Side-chain requirements for a nanobody directed against YckC

A surface that mixes lysine, arginine and aspartate with tyrosines and small residues poses a chemical problem: a binder must fit closely while compensating for the water it strips from charged and polar groups. The site examined here, on the putative RDD family membrane protein YckC from Planococcus, was of this kind. Every structure and binding outcome below was computed, not measured.

The target sequence, possibly a single domain, was: MNELTKKRLKAMLIDMAVSSAVSAALEPLVKKKVKTGFVPNVIMPSVVLWGLEAAEIGLAGQTLGQKAMGIKIVTADGGKPTTAQLLKRAMHRDSLSSMSYLKDRKSFEGNGGAVFPHDRYAGTLVKKL

The starting nanobody, the initial lead, was: QVQLVESGGGLVQAGGSLRLSCAASGRGFSSYSMGWFRQAPGKEREIVGAISWDGGSTYYADSVRGRVTISRDYAQNTVYLQMNSLKPEDTAVYYCAADRIIDIRYARYEIMYQYWGQGTQVTVSS

Backbone model:
């Protein structure tokens, strides 16, 4: 596993930990308004994860995990990703990219780890700062 | 995993035509978008054109627009680059590339491809 891929994975782990903490802090409020377990246990964590990622990149250019690992998401032409690109990227990452990794790990981290399947889908890449 | 082999290169006079082929081996050809790139001596590799995985969309660089056509044959797992009205500035090594790229707009960027052929030389004499 190449160095950039390791940095991306570590950044994702940090971001998942942050997202989990935020979800846990919000859980009492959501359960107060919604009595079933599906919304607070499934839908809310996904919304929190994707929303935090988009907000952090939109406002600061990096997630907390990306900043910690010295990496950044840019568009294929080097610009700032749109919110739509970030949401498309996140949805693919948490569905089809996860399946692609299990199916063929070698082809997943091609191009030195700069472009994963969800990056190809969204027109982004990750660079080392 | 896919392996790509280009063929059909050679020497041609200006104004002539040439068809390049890119044969893909391996499974999943129908899920790959395909791109043609070229590199002239001393220059950076540049996009020539691309075709989507389903064949429904194509992209052509401005430098070749109207002179080239990309097509694909799913039965033979092959992508073709038909080049017409060739100019000496089209002289280059031509490479095919493949990856699972859904949106044709991203298929023009070489960073998006991890599978590449060896290249085939096209020389256009004046």

Residues were numbered sequentially along each chain, not by an antibody scheme. All replacements were in the nanobody, within its third binding loop, CDR3, unless otherwise stated.

The first mutant, Asp99 to Arg with Ile102 to Leu, was a poorer predicted binder than the starting design. Asp99 had formed a salt bridge with target Arg120, whereas Ile102 only grazed target Tyr121. The mutant could not be placed reliably, but reversing the charge plausibly turned attraction into repulsion.

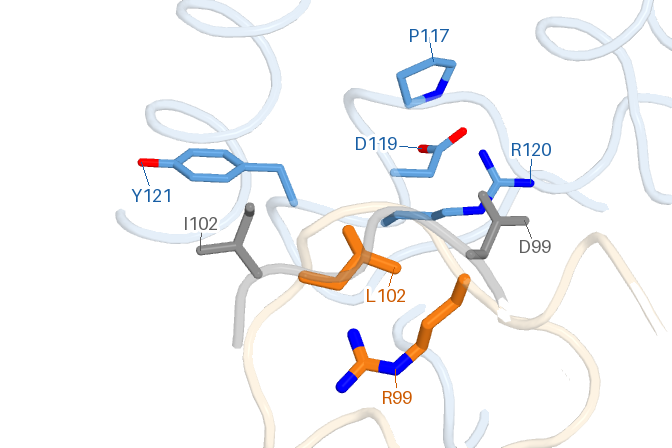
Asp99 to Arg and Ile102 to Leu are overlaid on the earlier pose, with old side chains gray, new ones orange and target residues, including Arg120 and Tyr121, blue. Each close-up shows one of several predicted models, with close polar atoms joined by dashes; the text follows the consensus of the predictions, so the two can differ.

Combining Ile102 to Val, Tyr109 to Arg and Tyr113 to Leu was predicted to be damaging. Tyr109 had rested against target Ala76 and Asp77, and the backbone of Tyr113 had hydrogen-bonded to target Asn111. No dependable complex emerged; arginine may have been a poor substitute for a flat ring, despite the neighbouring negative charge.

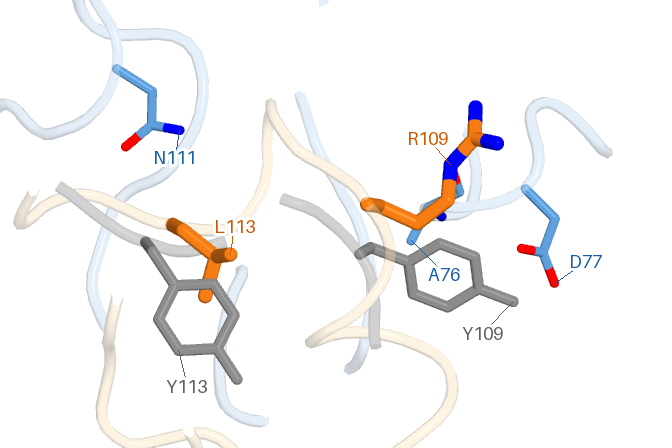
Tyr109 to Arg and Tyr113 to Leu appear with target Ala76, Asp77 and Asn111.

Arg100 to Lys, Ile111 to Arg and Tyr113 to Val together gave a poorer predicted binder. Ile111 had touched target Leu125 and, like Tyr113, bonded through its backbone to target Asn111, while Arg100 made little contact. The new arrangement was uncertain, although a charge beside leucine could have been unfavourable.

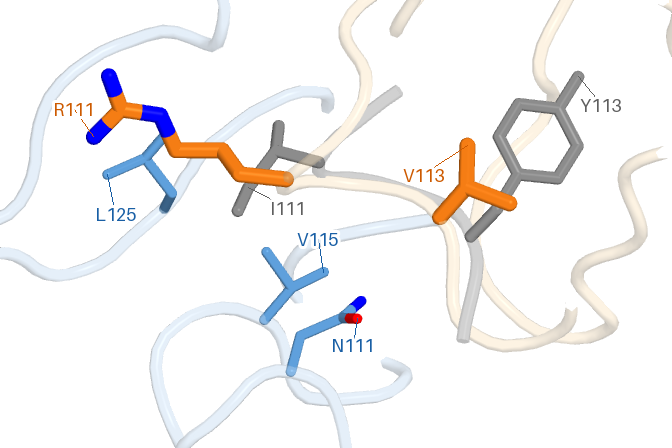
Ile111 to Arg and Tyr113 to Val are overlaid near target Asn111, Val115 and Leu125.

The replacements Tyr106 to Met, Ile111 to Leu and Tyr113 to Arg were jointly predicted to be damaging. Tyr106 had covered target Ala122 and Gly123 and hydrogen-bonded to the Ala122 backbone. Methionine offered neither ring nor hydroxyl, one possible reason why no convincing complex was obtained.

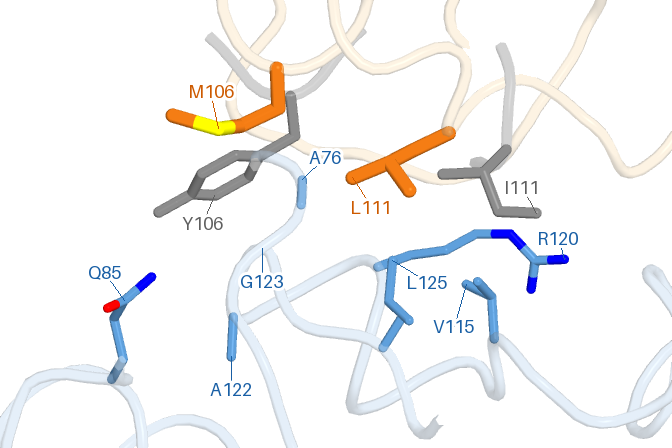
Tyr106 to Met and Ile111 to Leu are superimposed beside target Ala122, Gly123 and Leu125.

A mutant carrying Gly56 to Arg in CDR2, Glu110 to Asp and Met112 to Phe was a poorer predicted binder. Of the original residues, only Met112 had made steady contact, lying against target Ala76, Arg120 and Gly123. A rigid ring may have fitted less well than flexible methionine, though its position remained unresolved.

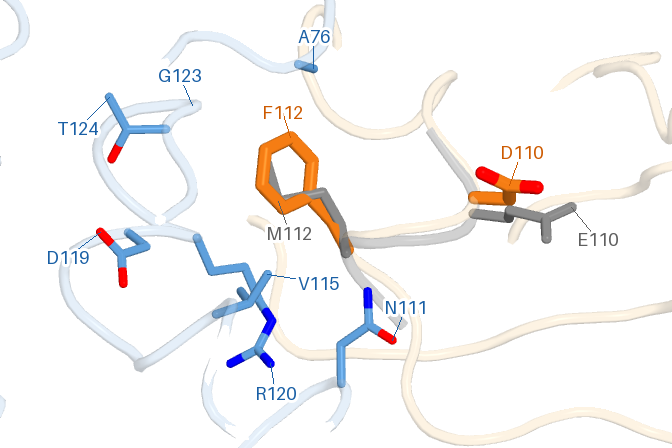
Met112 to Phe and Glu110 to Asp appear with target Ala76, Arg120 and Gly123.

In CDR1, Gly28 to Thr with Phe29 to Ala was predicted to be damaging. Neither original residue had consistently touched the target, and the mutant had no reliable placement, so contacts did not explain the result.

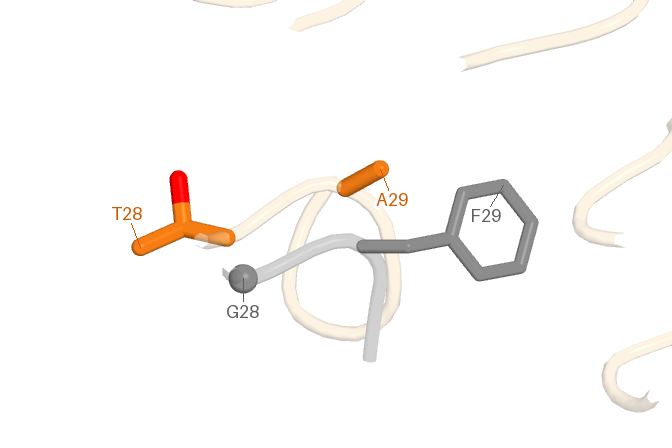
Gly28 to Thr and Phe29 to Ala are shown, with no target residue near enough to draw.

Pairing Ile102 to Leu with Met112 to Leu yielded a poorer predicted binder. Ile102 had been marginal, whereas Met112 had nestled against the target, its backbone bonded to target Arg120. New contacts could not be assigned, but since both positions stayed hydrophobic, shape probably mattered.

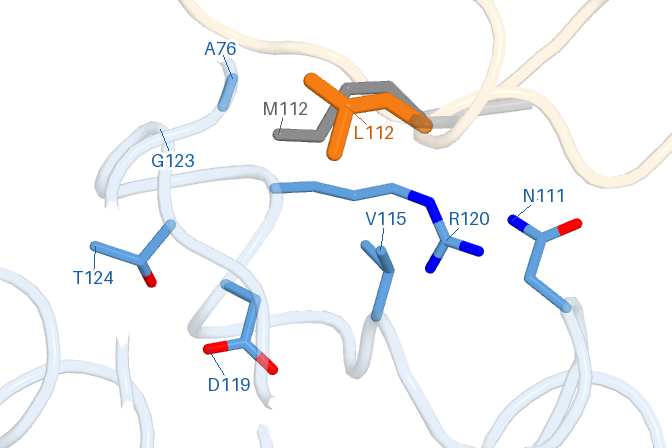
Met112 to Leu is overlaid among target Ala76, Arg120, Gly123 and Thr124.

Ile101 to Asp with Tyr113 to Trp was predicted to be advantageous, and this mutant became the current lead. Ile101 had merely brushed target Arg120. Asp101 formed a salt bridge with it, hydrogen-bonded to target His92, lay against His92 and Pro117, and paired backbone to backbone with target Tyr121. Trp113 lost the bond to target Asn111 and scarcely reached Arg120.

Elsewhere, nanobody Asp103 and Arg108 gained salt bridges to target Lys88 and Asp77, respectively, while Ile111 and Met112 lost their backbone bonds. A carboxylate between arginine and histidine seemed the likelier source of improvement, although neither replacement was tested alone.

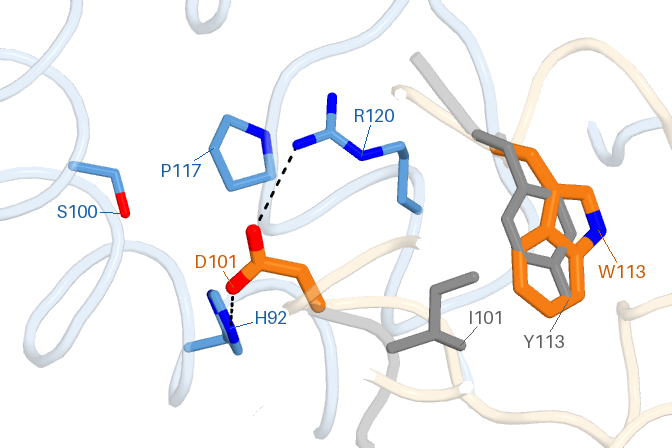
Ile101 to Asp and Tyr113 to Trp appear with target His92, Pro117 and Arg120, the old binder overlaid on the new pose.

On this background, Asp103 to Trp with Met112 to Gln produced a far poorer predicted binder. Asp103 had engaged target Lys88 and Tyr121, and Met112 had fitted against target Ala76, Arg120, Gly123 and Thr124. Without a trustworthy complex, added bulk at 103 and added polarity at 112 both remained possible causes.

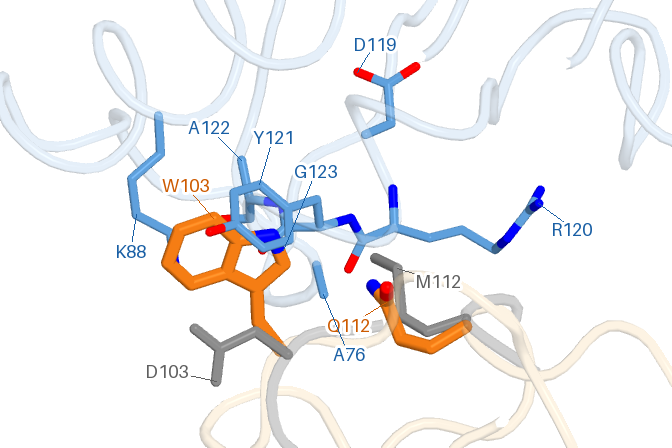
Asp103 to Trp and Met112 to Gln are superimposed near target Ala76, Lys88, Arg120 and Tyr121.

Ile102 to Leu with Asp103 to Asn was predicted to be severely damaging. Ile102 had only skimmed target Arg120 and Tyr121, while asparagine removed the charge that paired with target Lys88. The mutant's placement was doubtful, and the loss could not be attributed to that salt bridge alone.

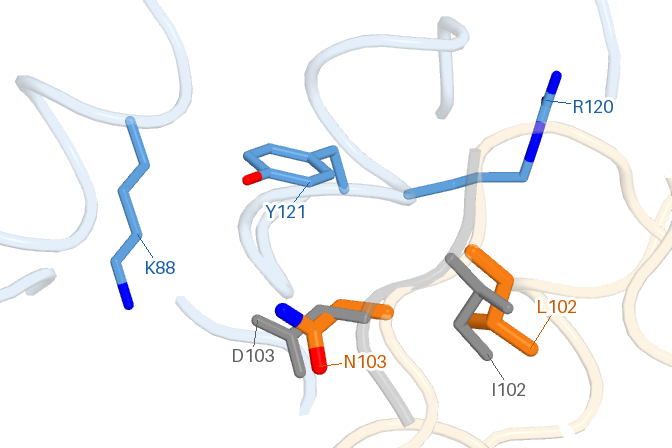
Asp103 to Asn and Ile102 to Leu appear beside target Lys88, Arg120 and Tyr121.

With Asp99 to Glu, Asp101 to Gly and Ile111 to Val, the nanobody was a much poorer predicted binder. Both aspartates had paired with target Arg120, and Ile111 had leaned on target Asn111 and Val115. No clear pose remained, perhaps because lengthening one acid and removing the other disrupted the hold on arginine.

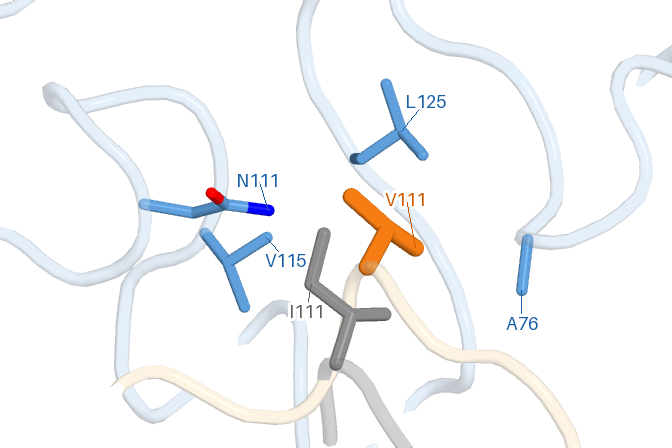
Ile111 to Val is shown with target Ala76, Asn111, Val115 and Leu125.

Introducing Ile102 to Glu and Tyr106 to Ile was predicted to be highly damaging. Ile102 had been peripheral, but branched isoleucine could not reproduce the hydroxyl of Tyr106 or its flat face over target Ala122 and Gly123. This suggested a cause, although the new geometry was undetermined.

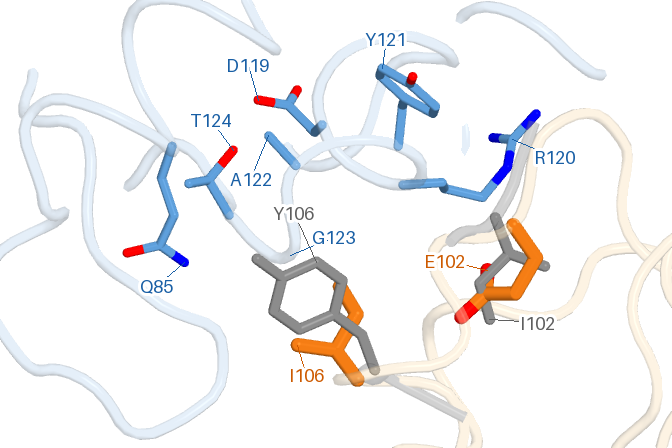
Tyr106 to Ile and Ile102 to Glu are overlaid beside target Arg120, Tyr121, Ala122 and Gly123.

Arg100 to Lys with Tyr106 to Pro made a far poorer predicted binder. Arg100 had sat near the like charge of target Lys103, which lysine would not relieve. Proline removed the ring that met target Ala122 and may have distorted the loop, though no reliable model was available to show this.

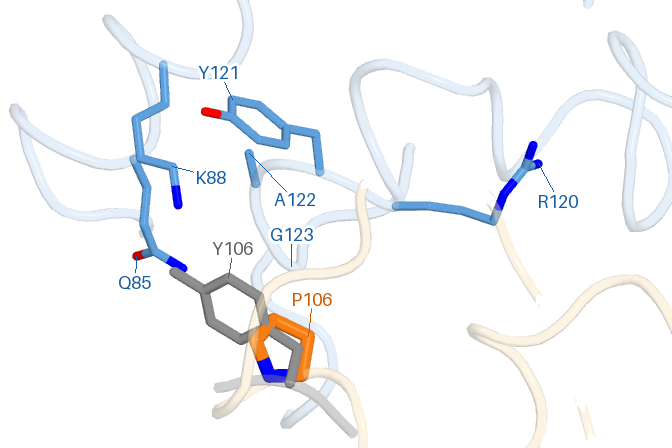
Tyr106 to Pro is superimposed near target Gln85, Ala122 and Gly123.

Asp103 to Gln, Gln114 to Arg and Tyr115 to Leu together gave a far better predicted binder, which became the current lead. Gln103 gave up the salt bridge to target Lys88 but stayed against target Tyr121 and hydrogen-bonded to its backbone, perhaps reaching where the shorter asparagine could not. Arg114 lost glutamine's bond to the backbone of target Ser107 and lay against Ser107 and Arg120, despite the latter's like charge. Leu115 made no steady contact, where tyrosine had grazed target Asp104 and Ser107.

Meanwhile, nanobody Arg100 gained hydrogen bonds to target Ser100 and the Ser97 backbone and settled against target Tyr101, while nanobody Arg108 lost its salt bridge. The benefit may therefore have come from a wider adjustment of the loop, and no single replacement could be credited.

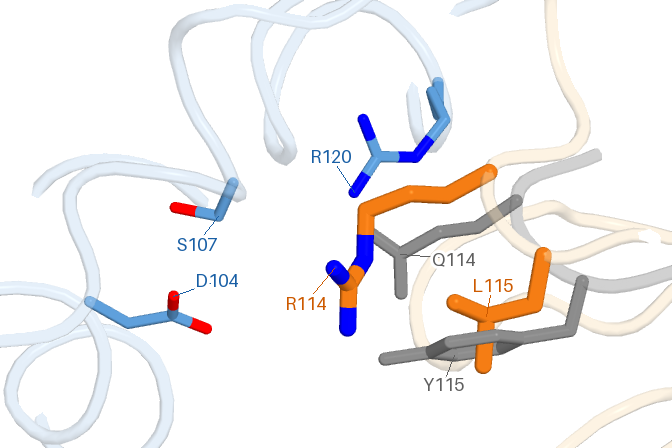
Gln114 to Arg and Tyr115 to Leu appear with target Asp104, Ser107 and Arg120.

Relative to this lead, Arg100 to Gly, Gln103 to Leu and Arg114 to Ile were predicted to be strongly damaging. The old side chains had bonded to target Ser97, Ser100 and Tyr121 or rested on target Ser107 and Arg120. None of the new ones could hydrogen-bond, which may explain the lack of a credible complex.

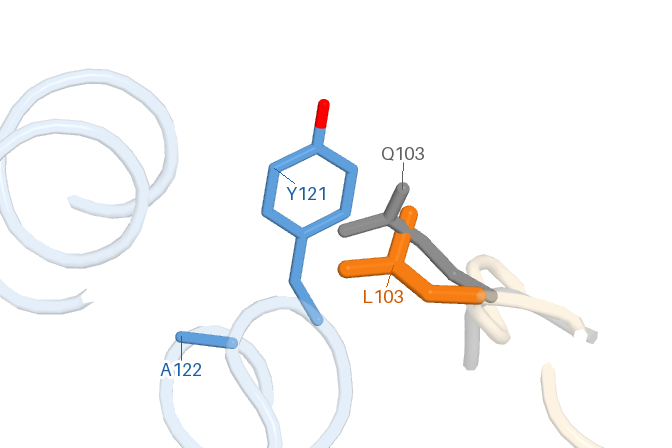
Gln103 to Leu is overlaid beside target Tyr121 and Ala122.

The mutant bearing Asp101 to Trp, Tyr109 to Arg and Arg114 to Lys was a much poorer predicted binder. Asp101 had bonded to target His92, Tyr101 and Arg120, and Tyr109 to target Asp77. Its pose was uncertain, but a bulky, uncharged indole at 101 probably suited those polar surroundings badly.

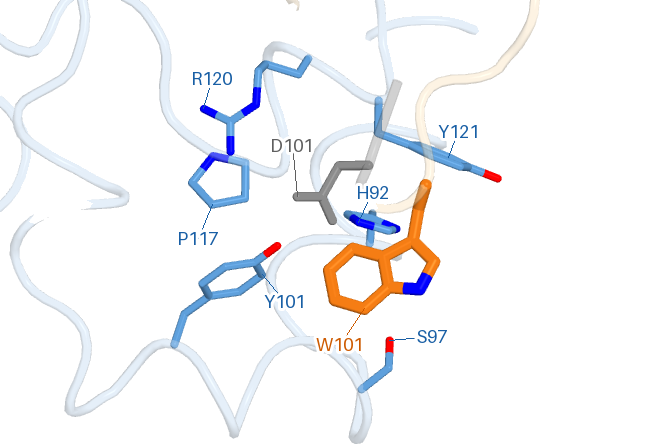
Asp101 to Trp is superimposed among target His92, Tyr101, Pro117 and Arg120.

The best design overall retained Ile101 to Asp, Asp103 to Gln, Tyr113 to Trp, Gln114 to Arg and Tyr115 to Leu. It was a far better predicted binder than the start, although its interface was modelled with only moderate confidence.

Its sequence was: QVQLVESGGGLVQAGGSLRLSCAASGRGFSSYSMGWFRQAPGKEREIVGAISWDGGSTYYADSVRGRVTISRDYAQNTVYLQMNSLKPEDTAVYYCAADRDIQIRYARYEIMWRLWGQGTQVTVSS

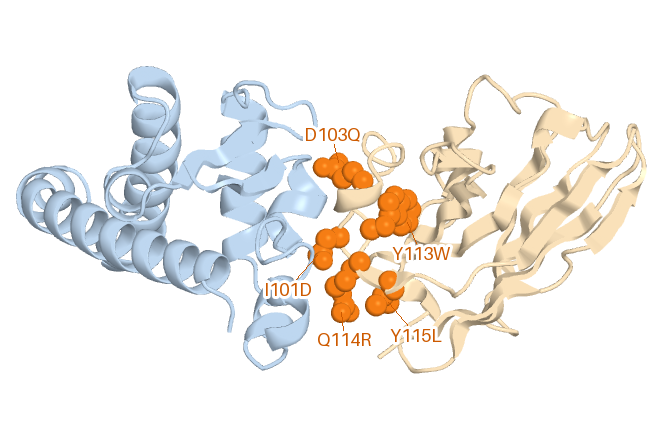
The whole final complex shows the target in pale blue, the nanobody in pale orange and side chains differing from the start as orange spheres.

The predictions favoured an interface carried by CDR3, with aspartates at 99 and 101 holding target Arg120, and Asp101 also reaching target His92 and Tyr101. They favoured long hydrogen-bonding side chains at nanobody positions 100 and 103, tyrosines at 106 and 109 against target Ala122 and Ala76, and isoleucine at 111 and flexible methionine at 112 for close packing. Arginine was accommodated at 114, while 113 and 115 contributed little direct contact. Because replacements were always combined, the cautions remained inferences: avoid disturbing the acids at 99 and 101, removing either interface tyrosine, or assuming that another hydrophobic residue can stand in for Met112.